Changes to a minibinder against phosphinothricin N-acetyltransferase

The target is phosphinothricin N-acetyltransferase: MPGTAEVQVRPGVEEDLKPLTDLYNHYVRETPITFDTEPFTPEERRPWLLSHPEDGPYRLRVATDAESQEILGYATSSPYRAKPAYATSVETTVYVAPGAGGRGIGSLLYASLFDALAAEDLHRAYAGIAQPNEASARLHARFGFRHVGTYREVGRKFGRYWDVAWYERPL

The starting minibinder is: SYKEKGEGINIAFLEILKMDEEQQLIYVPPFIKYLKKEIKKYKEILKSGKVSKKDRKEAKKIIKMAKAQLKFLKPLKKWLEKNSQ

Predicted starting complex, target first:
Amino acid sequence: MPGTAEVQVRPGVEEDLKPLTDLYNHYVRETPITFDTEPFTPEERRPWLLSHPEDGPYRLRVATDAESQEILGYATSSPYRAKPAYATSVETTVYVAPGAGGRGIGSLLYASLFDALAAEDLHRAYAGIAQPNEASARLHARFGFRHVGTYREVGRKFGRYWDVAWYERPL
Amino acid sequence: SYKEKGEGINIAFLEILKMDEEQQLIYVPPFIKYLKKEIKKYKEILKSGKVSKKDRKEAKKIIKMAKAQLKFLKPLKKWLEKNSQ
């Protein structure tokens, strides 16, 4: 009954470009969870994919259904900011495929991501979470994140303003 | 197809050119690495001699375009790294 044989988590690969873009575009179109407002073609997202190599501090972990190979979600670490002094800080993200909720996919992805980051020269992880999003808040709390502060009405999408709550954890 | 590959590389390049400097610092270095890898890949394909005349033509176009993109991106990378504050 447990889904470990049903769910695999692996590094993202080039063949994932289209399905990862499709997943992201769902959130672009339907939610405030990302502040991108226009969907992308897969090739427009190629620079994003390439910025997450298999090793190093900037990772892409992909959860798949073991039988169908359907992508169930992904998580990344990315540079927090570009200036060199920020190099030991990453921003983390997690996206679960629509319809894959309630299967613990976010937890599997973050477990895999933080395991992969453990050997890297990193000090802090940060996550920005568009509000409201209680499921994301619970996931982040579970992985040792603490609330830092909330940027009030920092983005506009769908004709309304959205807060972003920022979280941090040690690495 | 190789034609679609070349078109995709150009689309990704144009996307990078739209980015601000902070984003370019993140995305330019891995794209340079990718272009170098693609040039090597297509040179090996051409050396093999196992491709159609049409595919050979498209492979040469990919190499030429990627080299032109690198000629622009390498100086940009140096400038971005020097001016990242």

All structures and effects on binding described here come from computation, not from experiment.

The first variant carries I26W in binder helix 2, where Ile26 rests against target Pro79. Predicted binding is improved. Trp26 keeps that contact, extends to target Ser51, His52, Tyr58 and Ser78, and forms a hydrogen bond with the Ser51 backbone. The broad indole probably fills space that isoleucine cannot reach while adding a hydrogen bond donor. This variant becomes the working design.

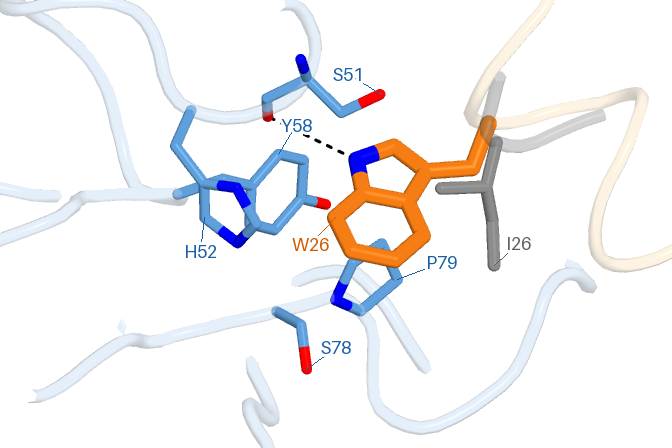
I26W, with the old side chain in gray, the new one in orange, and target Ser51, His52, Tyr58, Ser78 and Pro79 in blue. Here and below, any dashes link polar atoms that lie close in one sampled model; the text counts only contacts that most of the models share.

E15A, in binder helix 1, replaces a glutamate that lies against the similarly charged target Glu44. The change is predicted to be helpful and is kept. Ala15 still touches Glu44, so the likely benefit is relief of charge repulsion without loss of contact.

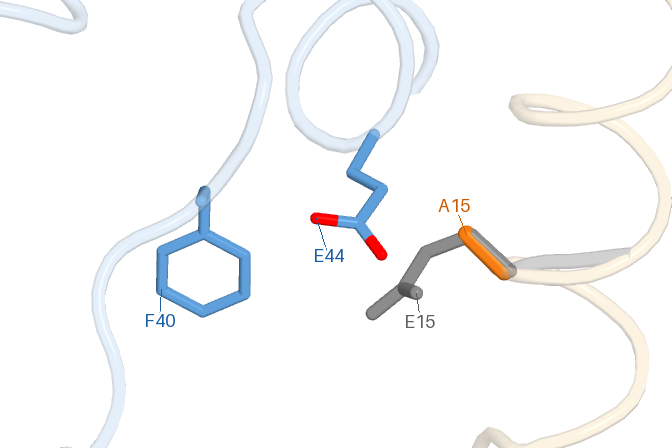
E15A beside target Phe40 and Glu44.

The next variant combines A12S, P30A and W79Y. Binder Ala12 in helix 1 touches target Pro47, binder Pro30 in helix 2 touches target Leu50 and Ser51, and binder Trp79 in helix 3 makes no lasting contact with the target. Predicted binding is improved, and all three changes enter the working design. Ser12 retains Pro47 and adds a hydrogen bond to the backbone of target Glu43, Ala30 touches only Leu50, and Tyr79 stays off the interface. The new bond may help, as may removing a proline from a helix, but their effects cannot be separated.

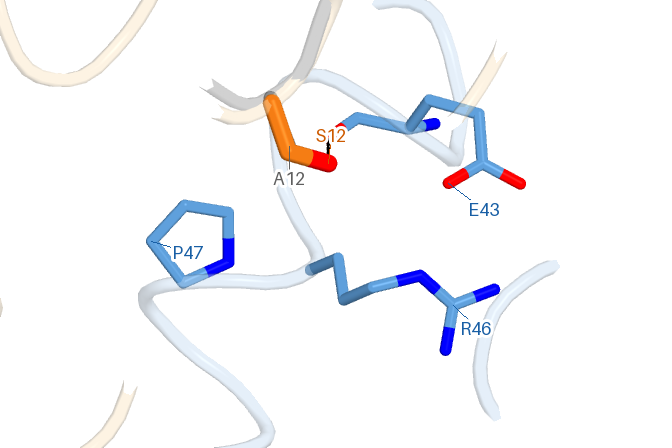
A12S with target Glu43, Arg46 and Pro47.

I16V, L25F and Q85M are tested together. On the binder, Ile16 meets target Pro47, Leu25 grazes target Ala82, and the terminal Gln85 brushes target Lys83 and Pro84. Predicted binding is reduced, and the set is dropped. Val16 still meets Pro47, Phe25 sits more firmly on Ala82, and Met85 only skims Pro84. Elsewhere, binder Ser12 gains contact with target Arg46, while binder Ile11 loses target Glu44. A small shift of helix 1 could be responsible, though no single change can be blamed.

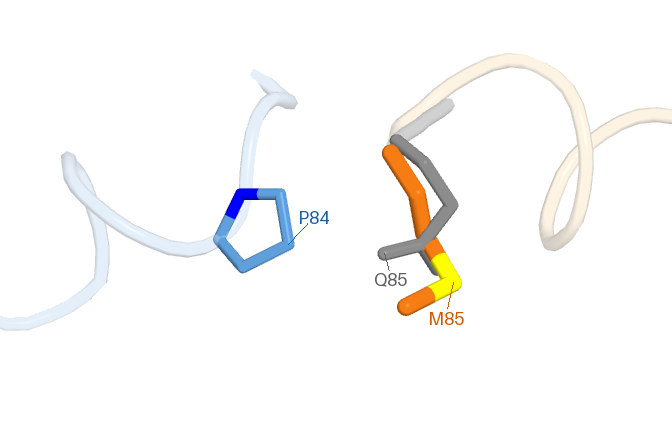
Q85M near target Pro84.

S12A, A15E and W26I restore three starting residues. In the working design, Ser12 and Trp26 bond to the backbones of target Glu43 and Ser51, respectively, and Ala15 touches target Glu44. Predicted binding is greatly reduced, and the variant is discarded. The backbone bonds disappear, Ile26 reaches only target Pro79, and Glu15 again puts negative charge beside Glu44. These costs apparently outweigh a salt bridge gained between binder Lys5 and target Glu14 and closer contact between binder Leu25 and target Ala82.

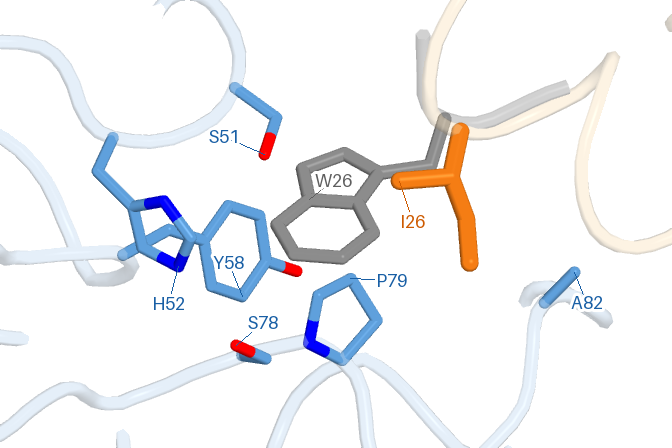
W26I with target Ser51, His52, Tyr58, Ser78, Pro79 and Ala82.

Another variant carries G8K, S12I and E22W. Binder Gly8 lies just within reach of target Glu43, whose backbone bonds to binder Ser12, while binder Glu22 rests on target Arg81 and Ala82 and bonds to the Ala82 backbone. The combination is predicted to be very harmful and is not kept. The binder can no longer be placed reliably, so the new contacts are unknown. Crowding near Glu43 and loss of backbone bonds are possible causes.

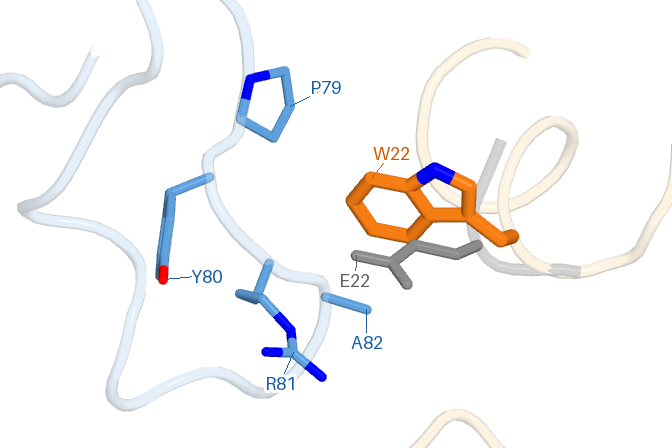
E22W with target Pro79, Tyr80, Arg81 and Ala82.

L25N alters the helix 2 leucine that lightly touches target Ala82. Predicted binding is reduced, so Leu25 stays. Asn25 makes the same faint contact, but binder Ile11 loses target Glu44. The local contacts do not explain the result, although asparagine's weaker preference for helices may contribute.

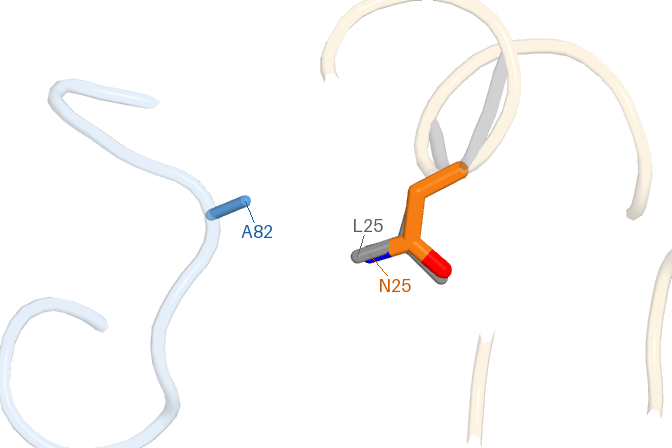
L25N beside target Ala82.

S12A, W26M and A30Y together replace the binder serine bonded to target Glu43, the tryptophan lying between target Ser51 and Pro79, and the alanine on target Leu50. Predicted binding is about unchanged, and the working design stands. Ala12 and Met26 lack the backbone bonds and touch only target Pro47 and Pro79, respectively, whereas Tyr30 spreads over target Leu50, Ser51 and Pro53. Binder Lys5 also gains a salt bridge to target Glu14, and binder Leu25 settles onto target Ala82. The wider tyrosine contact may offset the losses, but this variant does not isolate it.

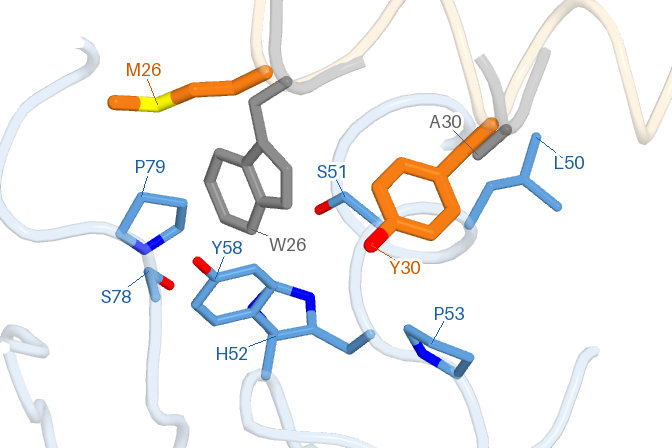
W26M and A30Y with target Leu50, Ser51, His52, Pro53, Tyr58, Ser78 and Pro79.

Y27F removes the hydroxyl from a helix 2 tyrosine that lies against target Pro47, Trp48 and Ser51. Predicted binding is sharply reduced, and Tyr27 is retained. No dependable bound arrangement emerges for the variant. The result suggests that a polar group matters here, although Tyr27 shows no hydrogen bond to the target that would explain so large an effect.

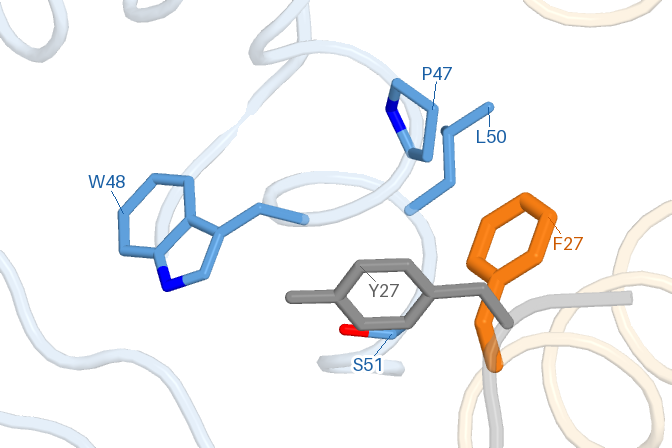
Y27F with target Pro47, Trp48, Leu50 and Ser51.

A30V enlarges the binder alanine that touches target Leu50. The change is predicted to be harmful and is set aside. Val30 reaches target Ser51 as well as Leu50, but binder Trp26 loses its bond to the Ser51 backbone. Valine branches close to the main chain and may disturb that neighboring interaction. Size alone is a less likely cause, since the larger tyrosine is tolerated, albeit in a variant without Trp26.

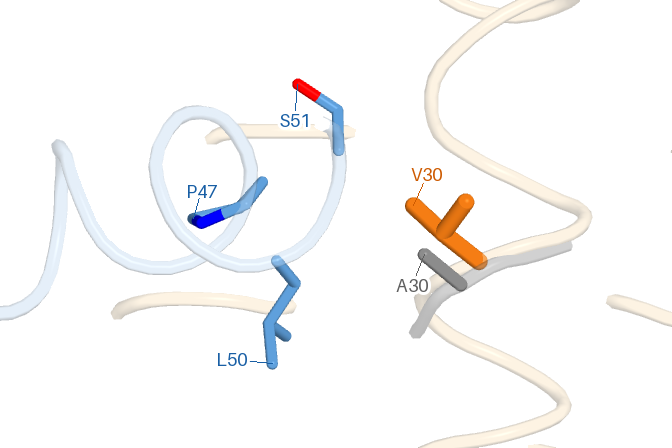
A30V with target Pro47, Leu50 and Ser51.

E22P replaces the helix 2 glutamate that contacts target Arg81 and Ala82 and bonds to the Ala82 backbone. Predicted binding is essentially unchanged, and the change is not adopted. Pro22 keeps only a glancing contact with Ala82, which suggests that the glutamate's interactions bring little net benefit.

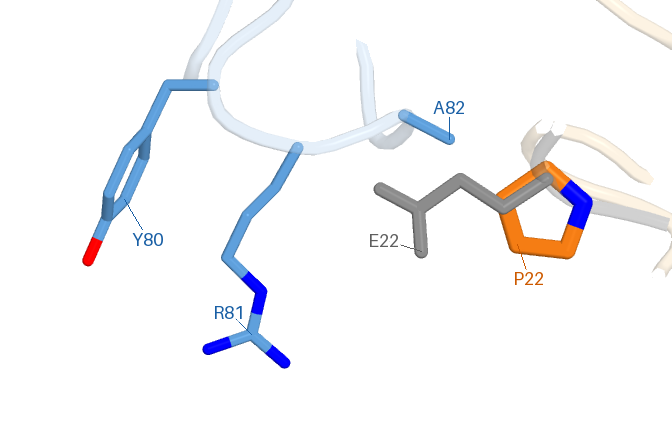
E22P with target Tyr80, Arg81 and Ala82.

I11L, L25A and A30L are introduced together. Binder Ile11 lies on target Glu43 and Glu44, binder Leu25 grazes target Ala82, and binder Ala30 meets target Leu50. Predicted binding is greatly reduced, leaving the working design as it is. The modelled placement is too uncertain to assign new contacts. Leu30 might interfere with binder Trp26, as valine appears to, but either of the other changes could also be responsible.

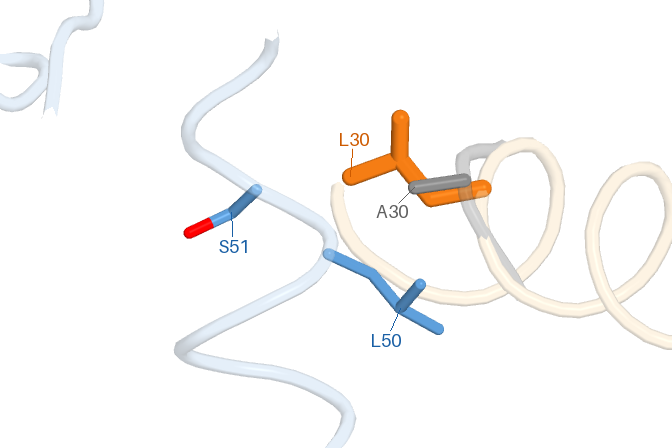
A30L beside target Leu50 and Ser51.

Y27N puts a small amide in place of the binder ring that contacts target Pro47, Trp48 and Ser51. The change is predicted to be harmless, but brings no clear gain and is not carried forward. Asn27 keeps Pro47, loses Trp48 and forms a hydrogen bond with Ser51, which may compensate for its smaller surface. Taken with Y27F, this suggests that polarity matters more here than an aromatic ring.

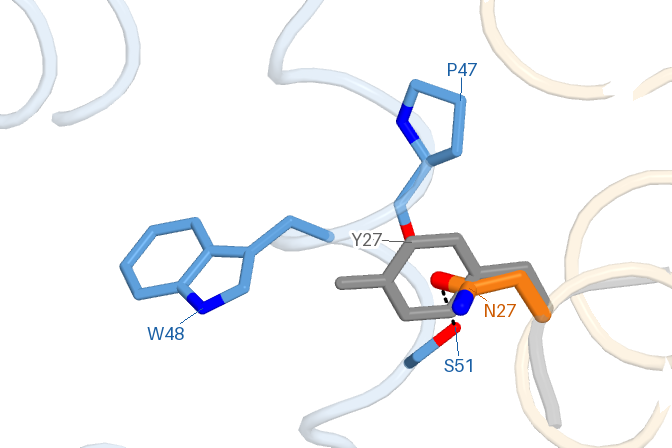
Y27N with target Pro47, Trp48 and Ser51.

A further variant combines I11N, E22F and L25F. Binder Ile11 contacts target Glu43 and Glu44, binder Glu22 engages target Arg81 and Ala82, and binder Leu25 just reaches Ala82. Predicted binding is roughly unchanged, and the variant is not adopted. Phe22 lacks the backbone bond but lies along target Pro79, Tyr80, Arg81 and Ala82, and Phe25 presses on Ala82. Asn11 retains only a slight contact with Glu43. Gains on helix 2 may balance losses on helix 1.

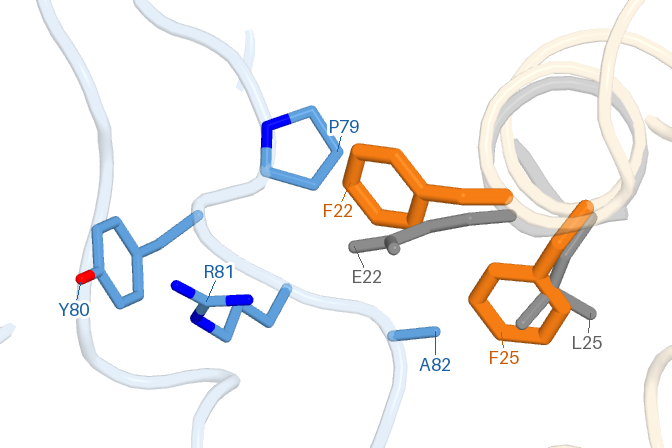
E22F and L25F with target Pro79, Tyr80, Arg81 and Ala82.

W26I alone removes the binder indole that contacts target Ser51, His52, Tyr58, Ser78 and Pro79 and bonds to the Ser51 backbone. It is predicted to be strongly harmful, so Trp26 remains. Ile26 touches only Pro79, and firmer contact between binder Leu25 and target Ala82 apparently cannot make up the difference. This supports a major role for the tryptophan's reach and hydrogen bond.

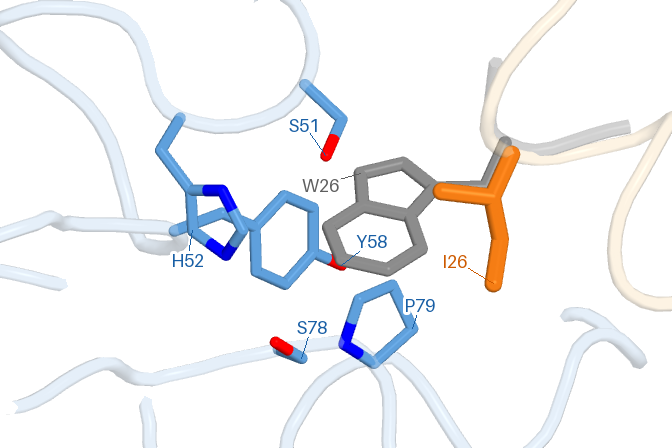
W26I with target Ser51, His52, Tyr58, Ser78 and Pro79.

The best design overall carries A12S, E15A, I26W, P30A and W79Y. Its interface is modelled with confidence, and its predicted binding is greatly improved over the start. Its sequence is: SYKEKGEGINISFLAILKMDEEQQLWYVPAFIKYLKKEIKKYKEILKSGKVSKKDRKEAKKIIKMAKAQLKFLKPLKKYLEKNSQ

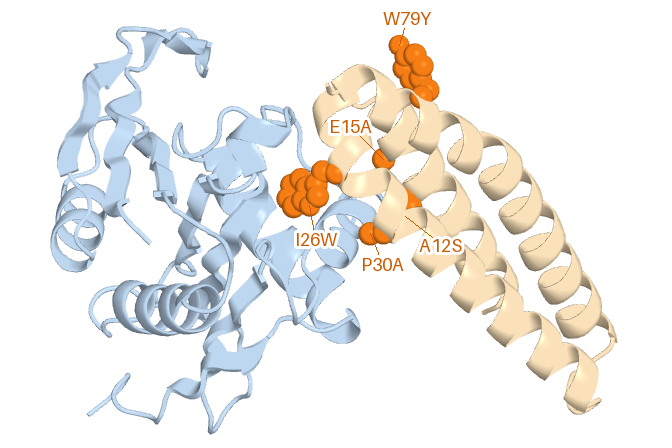
The final complex, with the target in pale blue, the binder in pale orange and side chains that differ from the start as orange spheres.

The predictions favor a binder whose first two helices cover the target helix from Glu43 to Ser51 and reach the region around target Pro79. The clearest preferences are tryptophan at binder position 26, combining broad contact with a backbone hydrogen bond, and a side chain with a polar group, tyrosine or asparagine, at 27. Position 15 favors uncharged alanine beside target Glu44. Serine at 12 and alanine at 30 belong to the favored set, though their gains are not isolated. Binder Ile11, Ile16, Phe31 and Tyr34 supply further, largely nonpolar contact along the target helix, while position 22 tolerates quite different side chains. The predictions argue against negative charge at 15, asparagine at 25, isoleucine at 26, phenylalanine at 27, and valine at 30 alongside Trp26.